Student: The target is an anti-sigma factor antagonist from Phycisphaerales.

Target sequence: MQMQVIDRPDGLTQIKLIGSLDIGGTGEIDMKFQGAVTSAREHAIVDMTEVDFISSLGMRIFVESAKALKRTDHKLILVGCNANVKTALNHARLEQLMELVDSEEDAMAVLA

Starting nanobody, numbered sequentially: QVQLVESGGGSVQAGGSLRLSCAASGYTLGRYVMAWFRQAPGKGDERVAVISISKGKTNYADSVKGRFTISQDNAKNTVYLQMNSLKPEDTALYYCASYSFSGSILETVNWGQGTQVTVSS

Structure prediction before any mutation:
């Protein structure tokens, strides 16, 4: 699992995840992801287009980050989840805590 | 290349209204998001309103929700910000931004020069 922080010209937090959010992959990025998302005090966009799989542990990281962001009225937005990942997130009812969108254009439309 | 020109700023008393315009030229077929930002003296930039041009979806900052309305006129390549019930704290330089995408990826953000809004008590 790789994590990249993407520079944005508008100051929003953007993170790209590459690989599998299984137990091992989640453990590799857990602290780095939480730090990048919560320290910015800003909406967070997570590019999921190259994420193959998500475990319950991977989902917990997103739940914790979404709750932390909500305390400062900020959103967690997951962009481009594949069908399997989206199904897993919807089964866990995580669409109630975070925004699942298909593109960055859609991500921008839900931000204000 | 997208060029943005804001207009409609000025001075108004508290409770008044203004309508800002952001005219875009050099627009190409594709997906765009337009946003209004403001910068008050001594404060950082605040994104106050957003519109997806292709989908018509809008969103607002809590500080302006219910008072400001963003809209578009695609025939004129123009986005508007209707500002009602203005307060002194709305005093700021207002500027628009255009988000251009290549596929699903943000390619560029283009900024306008801004138009000053001053609200006196």
């Amino acid at each position: 699992m790789q994590m990249q922080v993407i520079d944005r010209p508008d100051g929003l937090t953007q993170i790209k995840l590459i690989g599998s959010l299984d137990i091992g992959g989640t453990g590799e990025i857990d602290m780095k992801f939480q730090g990048a998302v919560t320290s910015a005090r800003e909406h967070a966009i997570v590019d999921m287009t190259e994420v193959d799989f998500i475990s319950s542990l991977g989902m917990r990281i997103f739940v914790e980050s979404a709750k932390a962001l909500k305390r400062t009225d900020h959103k967690l937005i997951l962009v481009g989840c594949n069908a399997n990942v989206k199904t897993a997130l919807n089964h866990a009812r995580l669409e109630q805590l975070m925004e699942l969108v298909d593109s960055e254009e859609d991500a921008m439309a839900v931000l204000a | 290349q997208v060029q943005l020109v804001e207009s409609g700023g000025g001075s108004v008393q508290a409770g008044g209204s203004l309508r800002l315009s952001c005219a875009a030229s050099g627009y190409t077929l594709g997906r765009y998001v337009m946003a209004w930002f403001r910068q008050a003296p001594g404060k950082g930039d605040e994104r106050v309103a957003v519109i997806s041009i292709s989908k018509g979806k809008t969103n607002y900052a809590d500080s302006v929700k219910g008072r400001f309305t963003i809209s578009q006129d695609n025939a004129k390549n123009t986005v508007y910000l209707q500002m009602n019930s203005l307060k002194p704290e709305d005093t700021a330089l207002y500027y628009c931004a255009s988000y251009s995408f290549s596929g699903s990826i943000l390619e560029t953000v283009n900024w306008g020069q801004g138009t000053q809004v001053t609200v006196s008590s």

All structures and changes in binding here are computed, and none has been checked by measurement.

What does T108N in the nanobody's CDR3 do?

Tutor: It ranks about level with the starting design, which remains our reference. Neither threonine nor asparagine keeps steady contact with the target, so the swap probably has little to disturb.

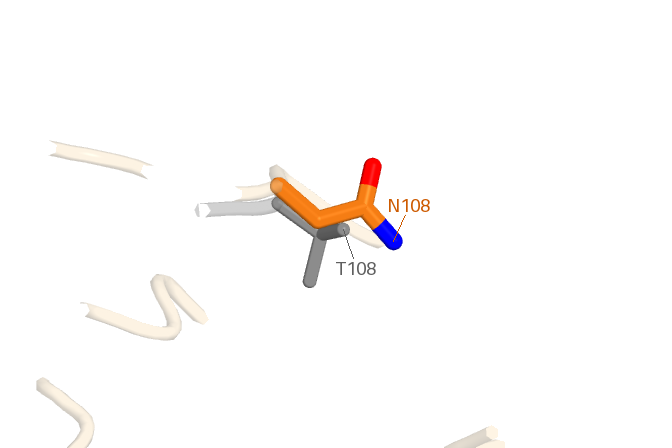
T108N, with the old side chain gray and the new one orange; target residues, blue in these close-ups, are too distant to appear here. Dashes in these pictures mark polar contacts in a single prediction; some don't hold up in repeat predictions, and the text doesn't count them.

Student: And N59W, in CDR2?

Tutor: Predicted affinity is far lower. The binder's N59 hydrogen-bonds to the backbone of target A109 and V110 and rests against V110 and A112. With tryptophan, no reliable binding arrangement emerges. Its bulky ring may not fit so close to the end of the target's helix.

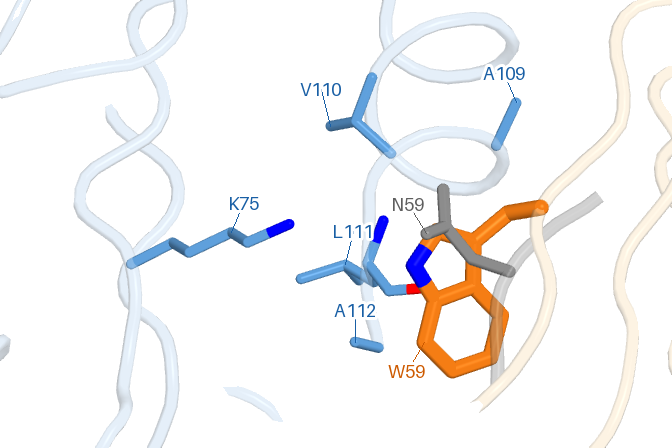
N59W with target K75, A109, V110, L111 and A112.

Student: What about N59S?

Tutor: The ranking hardly moves, so N59 stays. Serine bonds to the backbone of target A109 and L111 but gives up asparagine's packing. Binder K57 gains contact with target A109, while binder V50 loses target A112. Another small polar residue can apparently serve here.

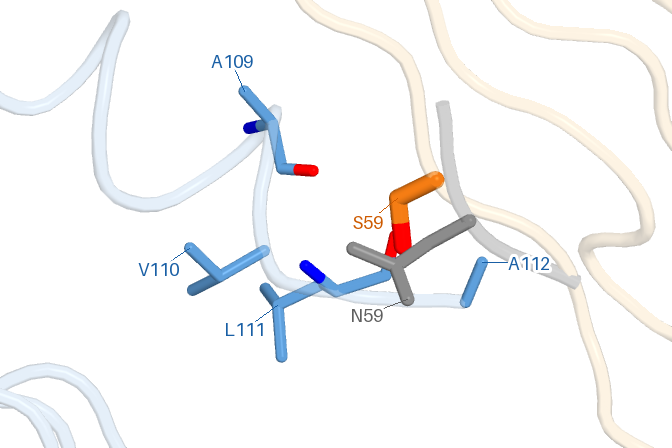
N59S with target A109, V110, L111 and A112.

Student: How does R31N in CDR1 fare?

Tutor: Predicted affinity is essentially unchanged, and the reference stands. Arginine lies against target E105 and forms a salt bridge with it, whereas asparagine makes no lasting contact. That bridge seems dispensable, perhaps because water competes well for exposed charges.

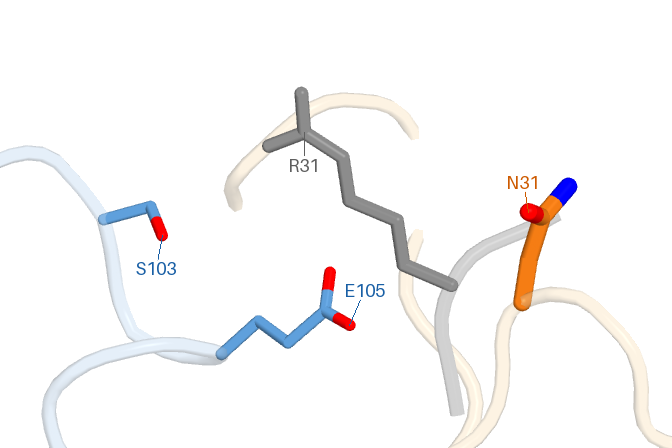
R31N with target S103 and E105.

Student: What happens with K55E in CDR2?

Tutor: It ranks about the same and is not kept. A salt bridge to target D106 gives way to neighboring negative charges, while binder R47 gains a hydrogen bond to the target's D10 backbone. That may compensate, or the charge pair may simply matter little.

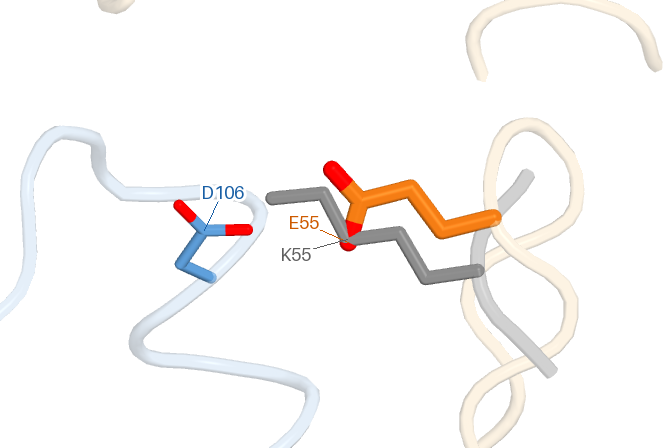
K55E with target D106.

Student: And S104I in CDR3?

Tutor: This mutant ranks far higher and becomes the reference. Serine touches only target S103. Isoleucine keeps that contact, reaches target T49, and forms a backbone-to-backbone hydrogen bond with target E104. The branched hydrophobic side chain probably covers more surface and settles the loop where the backbones can pair.

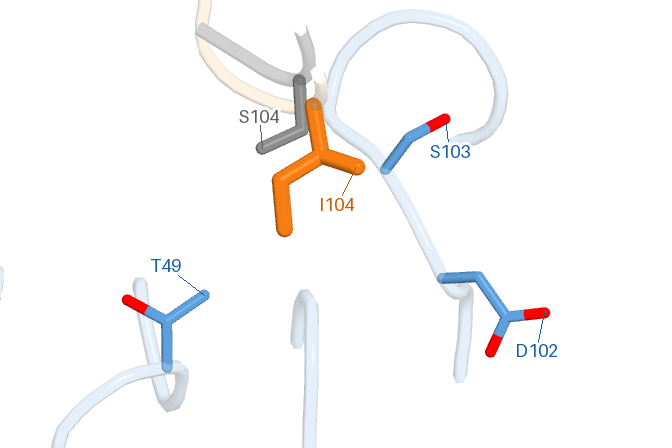
S104I with target T49, D102 and S103.

Student: What does N59K do on that background?

Tutor: It is predicted to weaken binding greatly. In this reference, N59 bonds to the target's A109 backbone and nestles against L111 and A112. Lysine yields no dependable pose. Taken with tryptophan and serine, this suggests room for only a compact side chain.

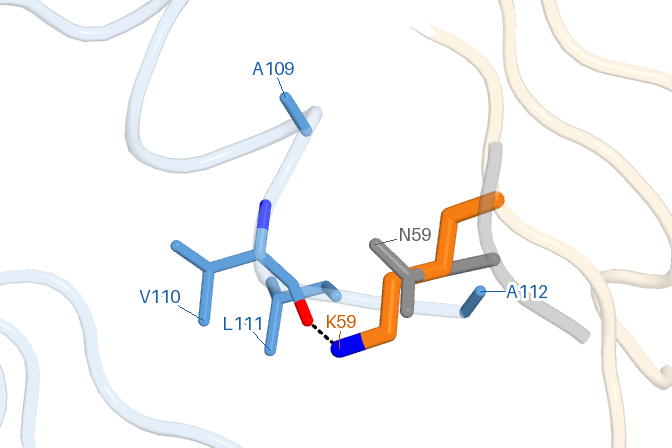
N59K with target A109, V110, L111 and A112.

Student: How about Y99R in CDR3?

Tutor: It ranks far lower. Tyrosine hydrogen-bonds to target D10 and lies against both D10 and M108, while the arginine mutant cannot be placed with confidence. Arginine could in principle pair with aspartate, but it likely cannot reproduce the rigid ring and its precisely held hydroxyl.

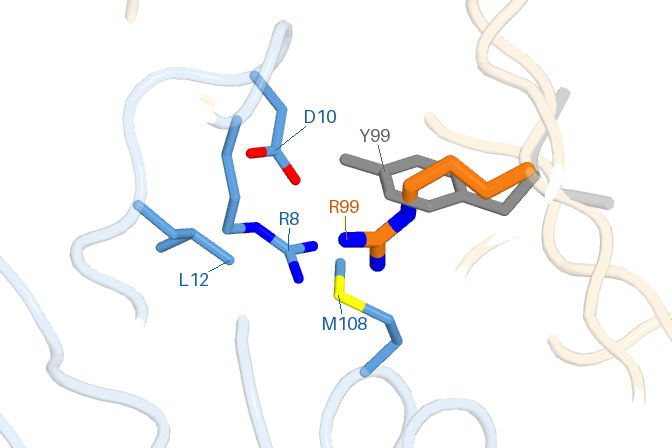
Y99R overlaid on the reference pose, with target R8, D10, L12 and M108.

Student: And V33G in CDR1?

Tutor: Predicted affinity drops sharply. Valine makes a hydrophobic contact with target M108, and glycine leaves no convincing complex. Removing the side chain may open a cavity and loosen the binder's backbone.

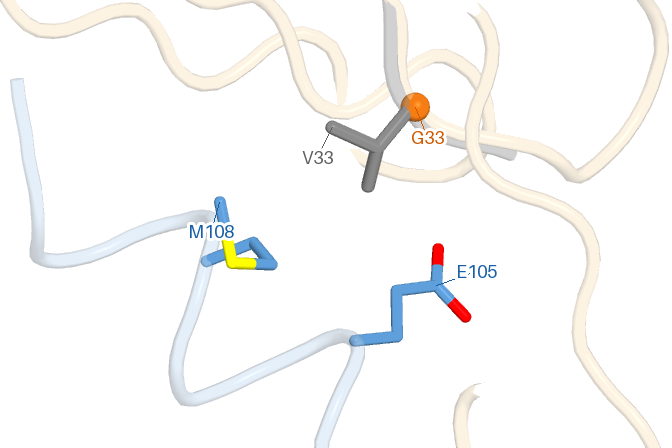
V33G overlaid on the reference pose, with target E105 and M108.

Student: What comes of Y99F?

Tutor: It ranks far below the reference, with no trustworthy pose. Phenylalanine retains the ring that meets target D10 and M108 but lacks the hydroxyl. That points to the hydrogen bond with D10 as important, and the arginine result suggests that not just any donor will do.

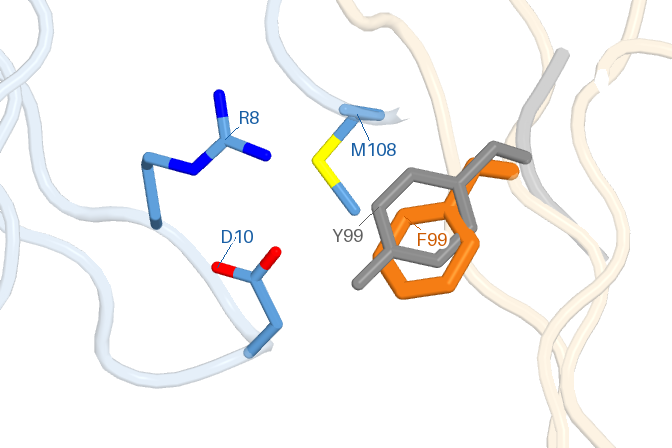
Y99F with target R8, D10 and M108.

Student: What about L106M in CDR3?

Tutor: There is no clear change in rank, so leucine stays. Both residues bond through their backbone to target E104. Methionine also touches target R8, and binder I105 meets target D47, but these additions bring no evident predicted benefit.

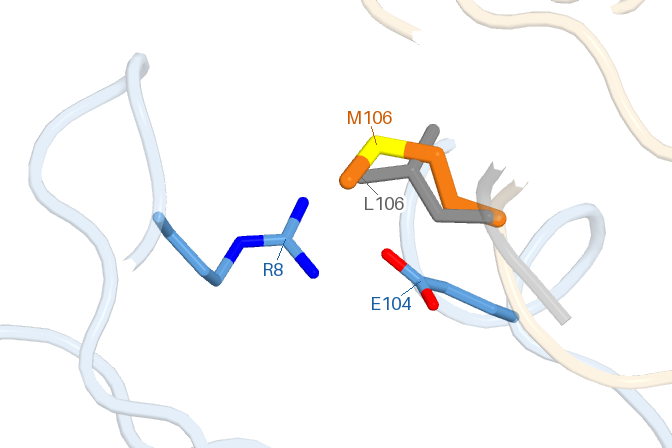
L106M with target R8 and E104.

Student: How does S52K in CDR2 turn out?

Tutor: Predicted binding is much weaker. Serine hydrogen-bonds to target E105 and sits against A109, whereas lysine gives no credible docking. Although its charge complements glutamate, it is probably too long for a spot so near the helix.

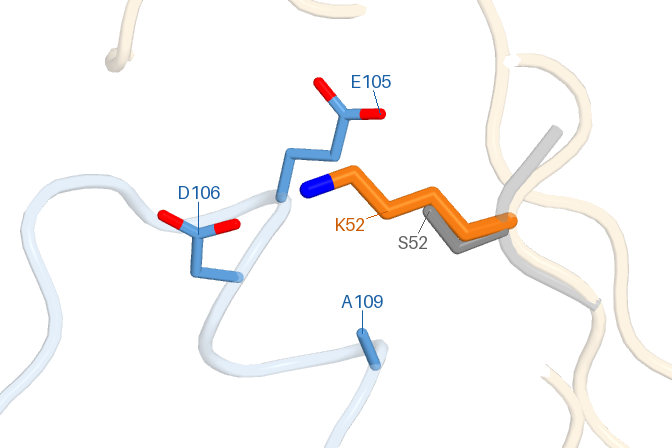
S52K overlaid on the reference pose, with target E105, D106 and A109.

Student: And I104N in CDR3?

Tutor: It ranks lower. Asparagine keeps the contact with target S103 but loses T49 and the backbone bond to E104, leaving the pattern seen with serine. Since asparagine is close to isoleucine in size, hydrophobic character and shape seem to be what count.

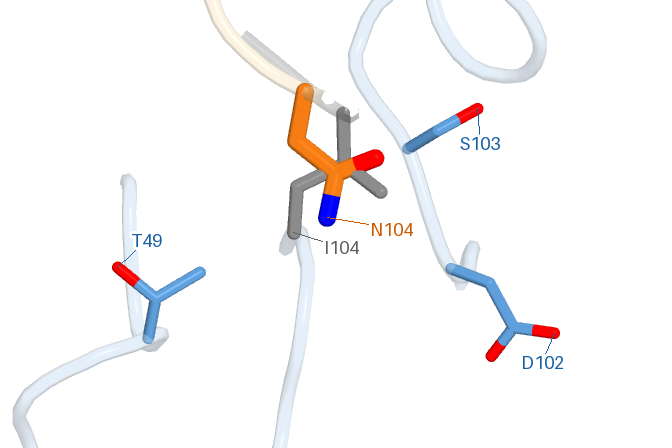
I104N with target T49, D102 and S103.

Student: What does L106A do?

Tutor: It is predicted to weaken binding. The backbone bond to target E104 survives. Binder R47 even gains contacts with target D10 and L12, and binder W111 with target P9, so the contacts do not explain the decline. A larger side chain may help support the loop.

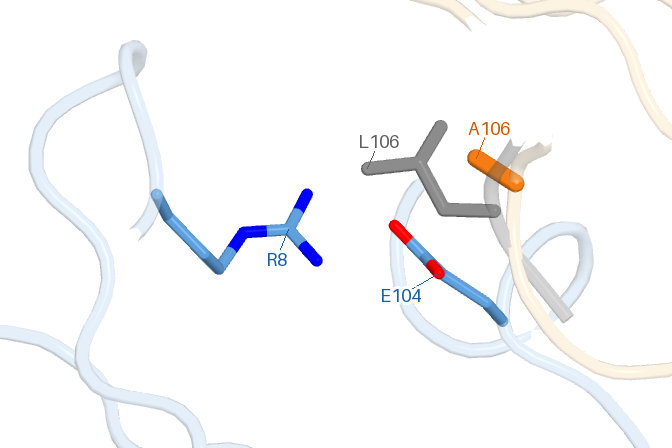
L106A with target R8 and E104.

Student: And L106H?

Tutor: Predicted affinity is higher, and this mutant is the new reference, retaining S104I. Histidine keeps the backbone bond to target E104, adds a side-chain hydrogen bond to it, and leans against it. Elsewhere, binder R47 engages target D10 and L12, binder I105 meets target D47, and binder V109 loses target P9. The R47 and I105 contacts also appear with alanine and methionine respectively, without a gain, so histidine's own hold on E104 is the likelier cause.

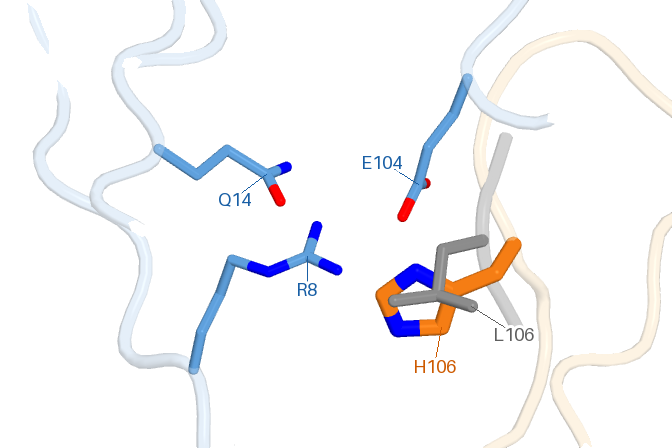
L106H with target R8, Q14 and E104.

Student: What does S52K do with H106 in place?

Tutor: Again it ranks far lower. Serine bonds to target E105 in this reference too, and lysine leaves the pose uncertain. The apparent need for a small residue holds on both backgrounds.

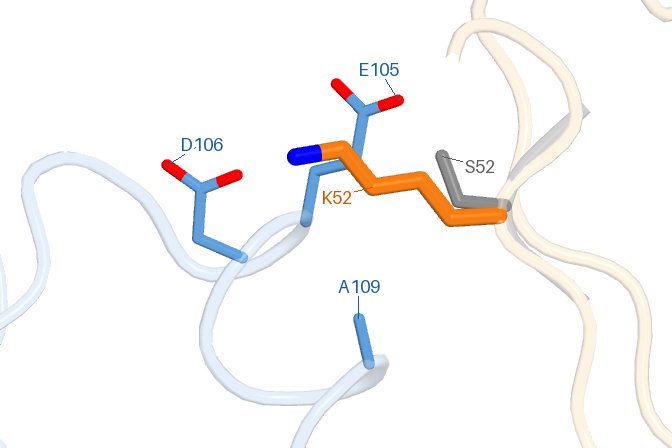
S52K overlaid on the reference pose, with target E105, D106 and A109.

Student: How about F101N in CDR3?

Tutor: Predicted affinity falls steeply. The phenyl ring lies across target E104 and E105, and with asparagine no well-defined complex is found. Glutamates have nonpolar stems beneath their charged tips, which a broad ring presumably covers better than a small amide.

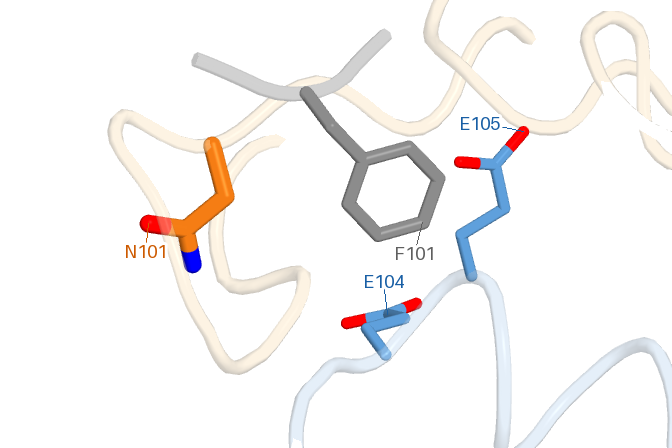
F101N with target E104 and E105.

Student: What is the effect of I105F in CDR3?

Tutor: It is predicted to strengthen binding and joins the reference. Isoleucine touches only target D47, while phenylalanine also reaches Q14, I45, V79 and E104. The larger ring seems to fill a partly hydrophobic patch between the target's strands and helix.

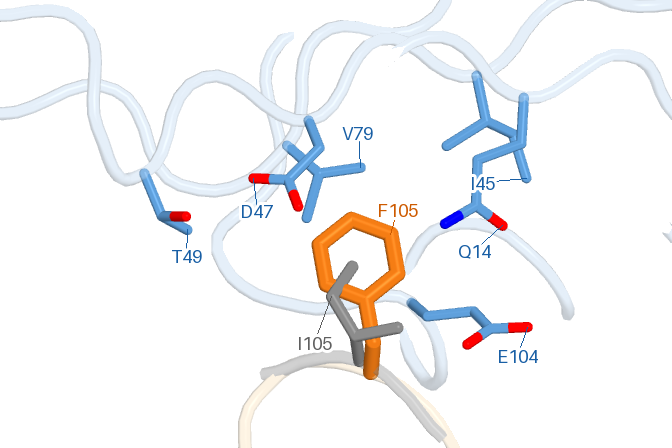
I105F with target Q14, I45, D47, T49, V79 and E104.

Student: And T58S in CDR2?

Tutor: It ranks about even, so threonine stays. Either residue only grazes target A109. Binder N59 loses its packing against A109, with no evident cost.

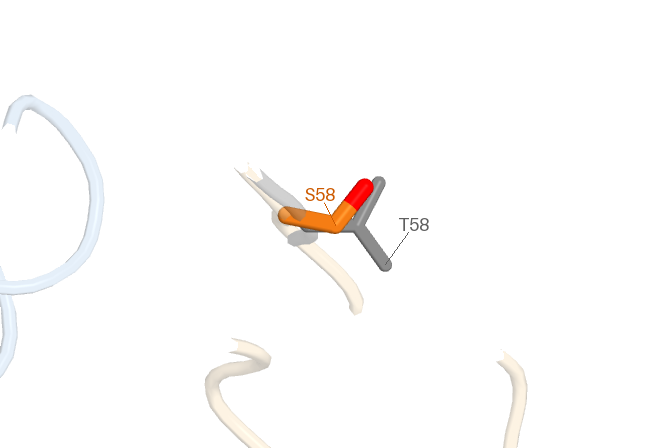
T58S, with no target residue near enough to be drawn.

Student: Which design comes out best, then?

Tutor: The one carrying S104I/I105F/L106H. It ranks far higher than the start, and its interface is predicted with confidence.

Its sequence: QVQLVESGGGSVQAGGSLRLSCAASGYTLGRYVMAWFRQAPGKGDERVAVISISKGKTNYADSVKGRFTISQDNAKNTVYLQMNSLKPEDTALYYCASYSFSGIFHETVNWGQGTQVTVSS

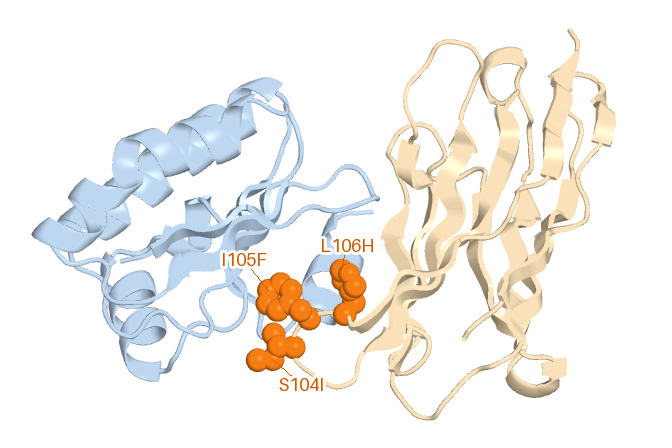
The final complex, with the target pale blue, the binder pale orange and the side chains of S104I/I105F/L106H as orange spheres.

Student: What does this target want from a binder?

Tutor: The predictions favor a close fit along the target helix from E104 to L111, extending to the D10 loop and the nearby strands. In CDR3, they favor branched, hydrophobic I104 against target T49 and S103, aromatic F105 over target I45 and V79, and H106 hydrogen-bonding to target E104.

They also favor keeping the binder's Y99, hydroxyl included, for target D10, V33 against target M108, and F101 across target E104 and E105. Binder positions 52 and 59 appear to need compact polar residues that bond to target E105 and the helix-end backbone, respectively.

The things to avoid are long or bulky side chains at those positions, small polar ones at 101 or 104, glycine at 33 and alanine at 106. Binder positions 31, 55, 58 and 108 tolerate the mutations tried. Although the helix is acidic, predicted affinity seems to depend more on fit and well-placed hydrogen bonds than on opposite charge.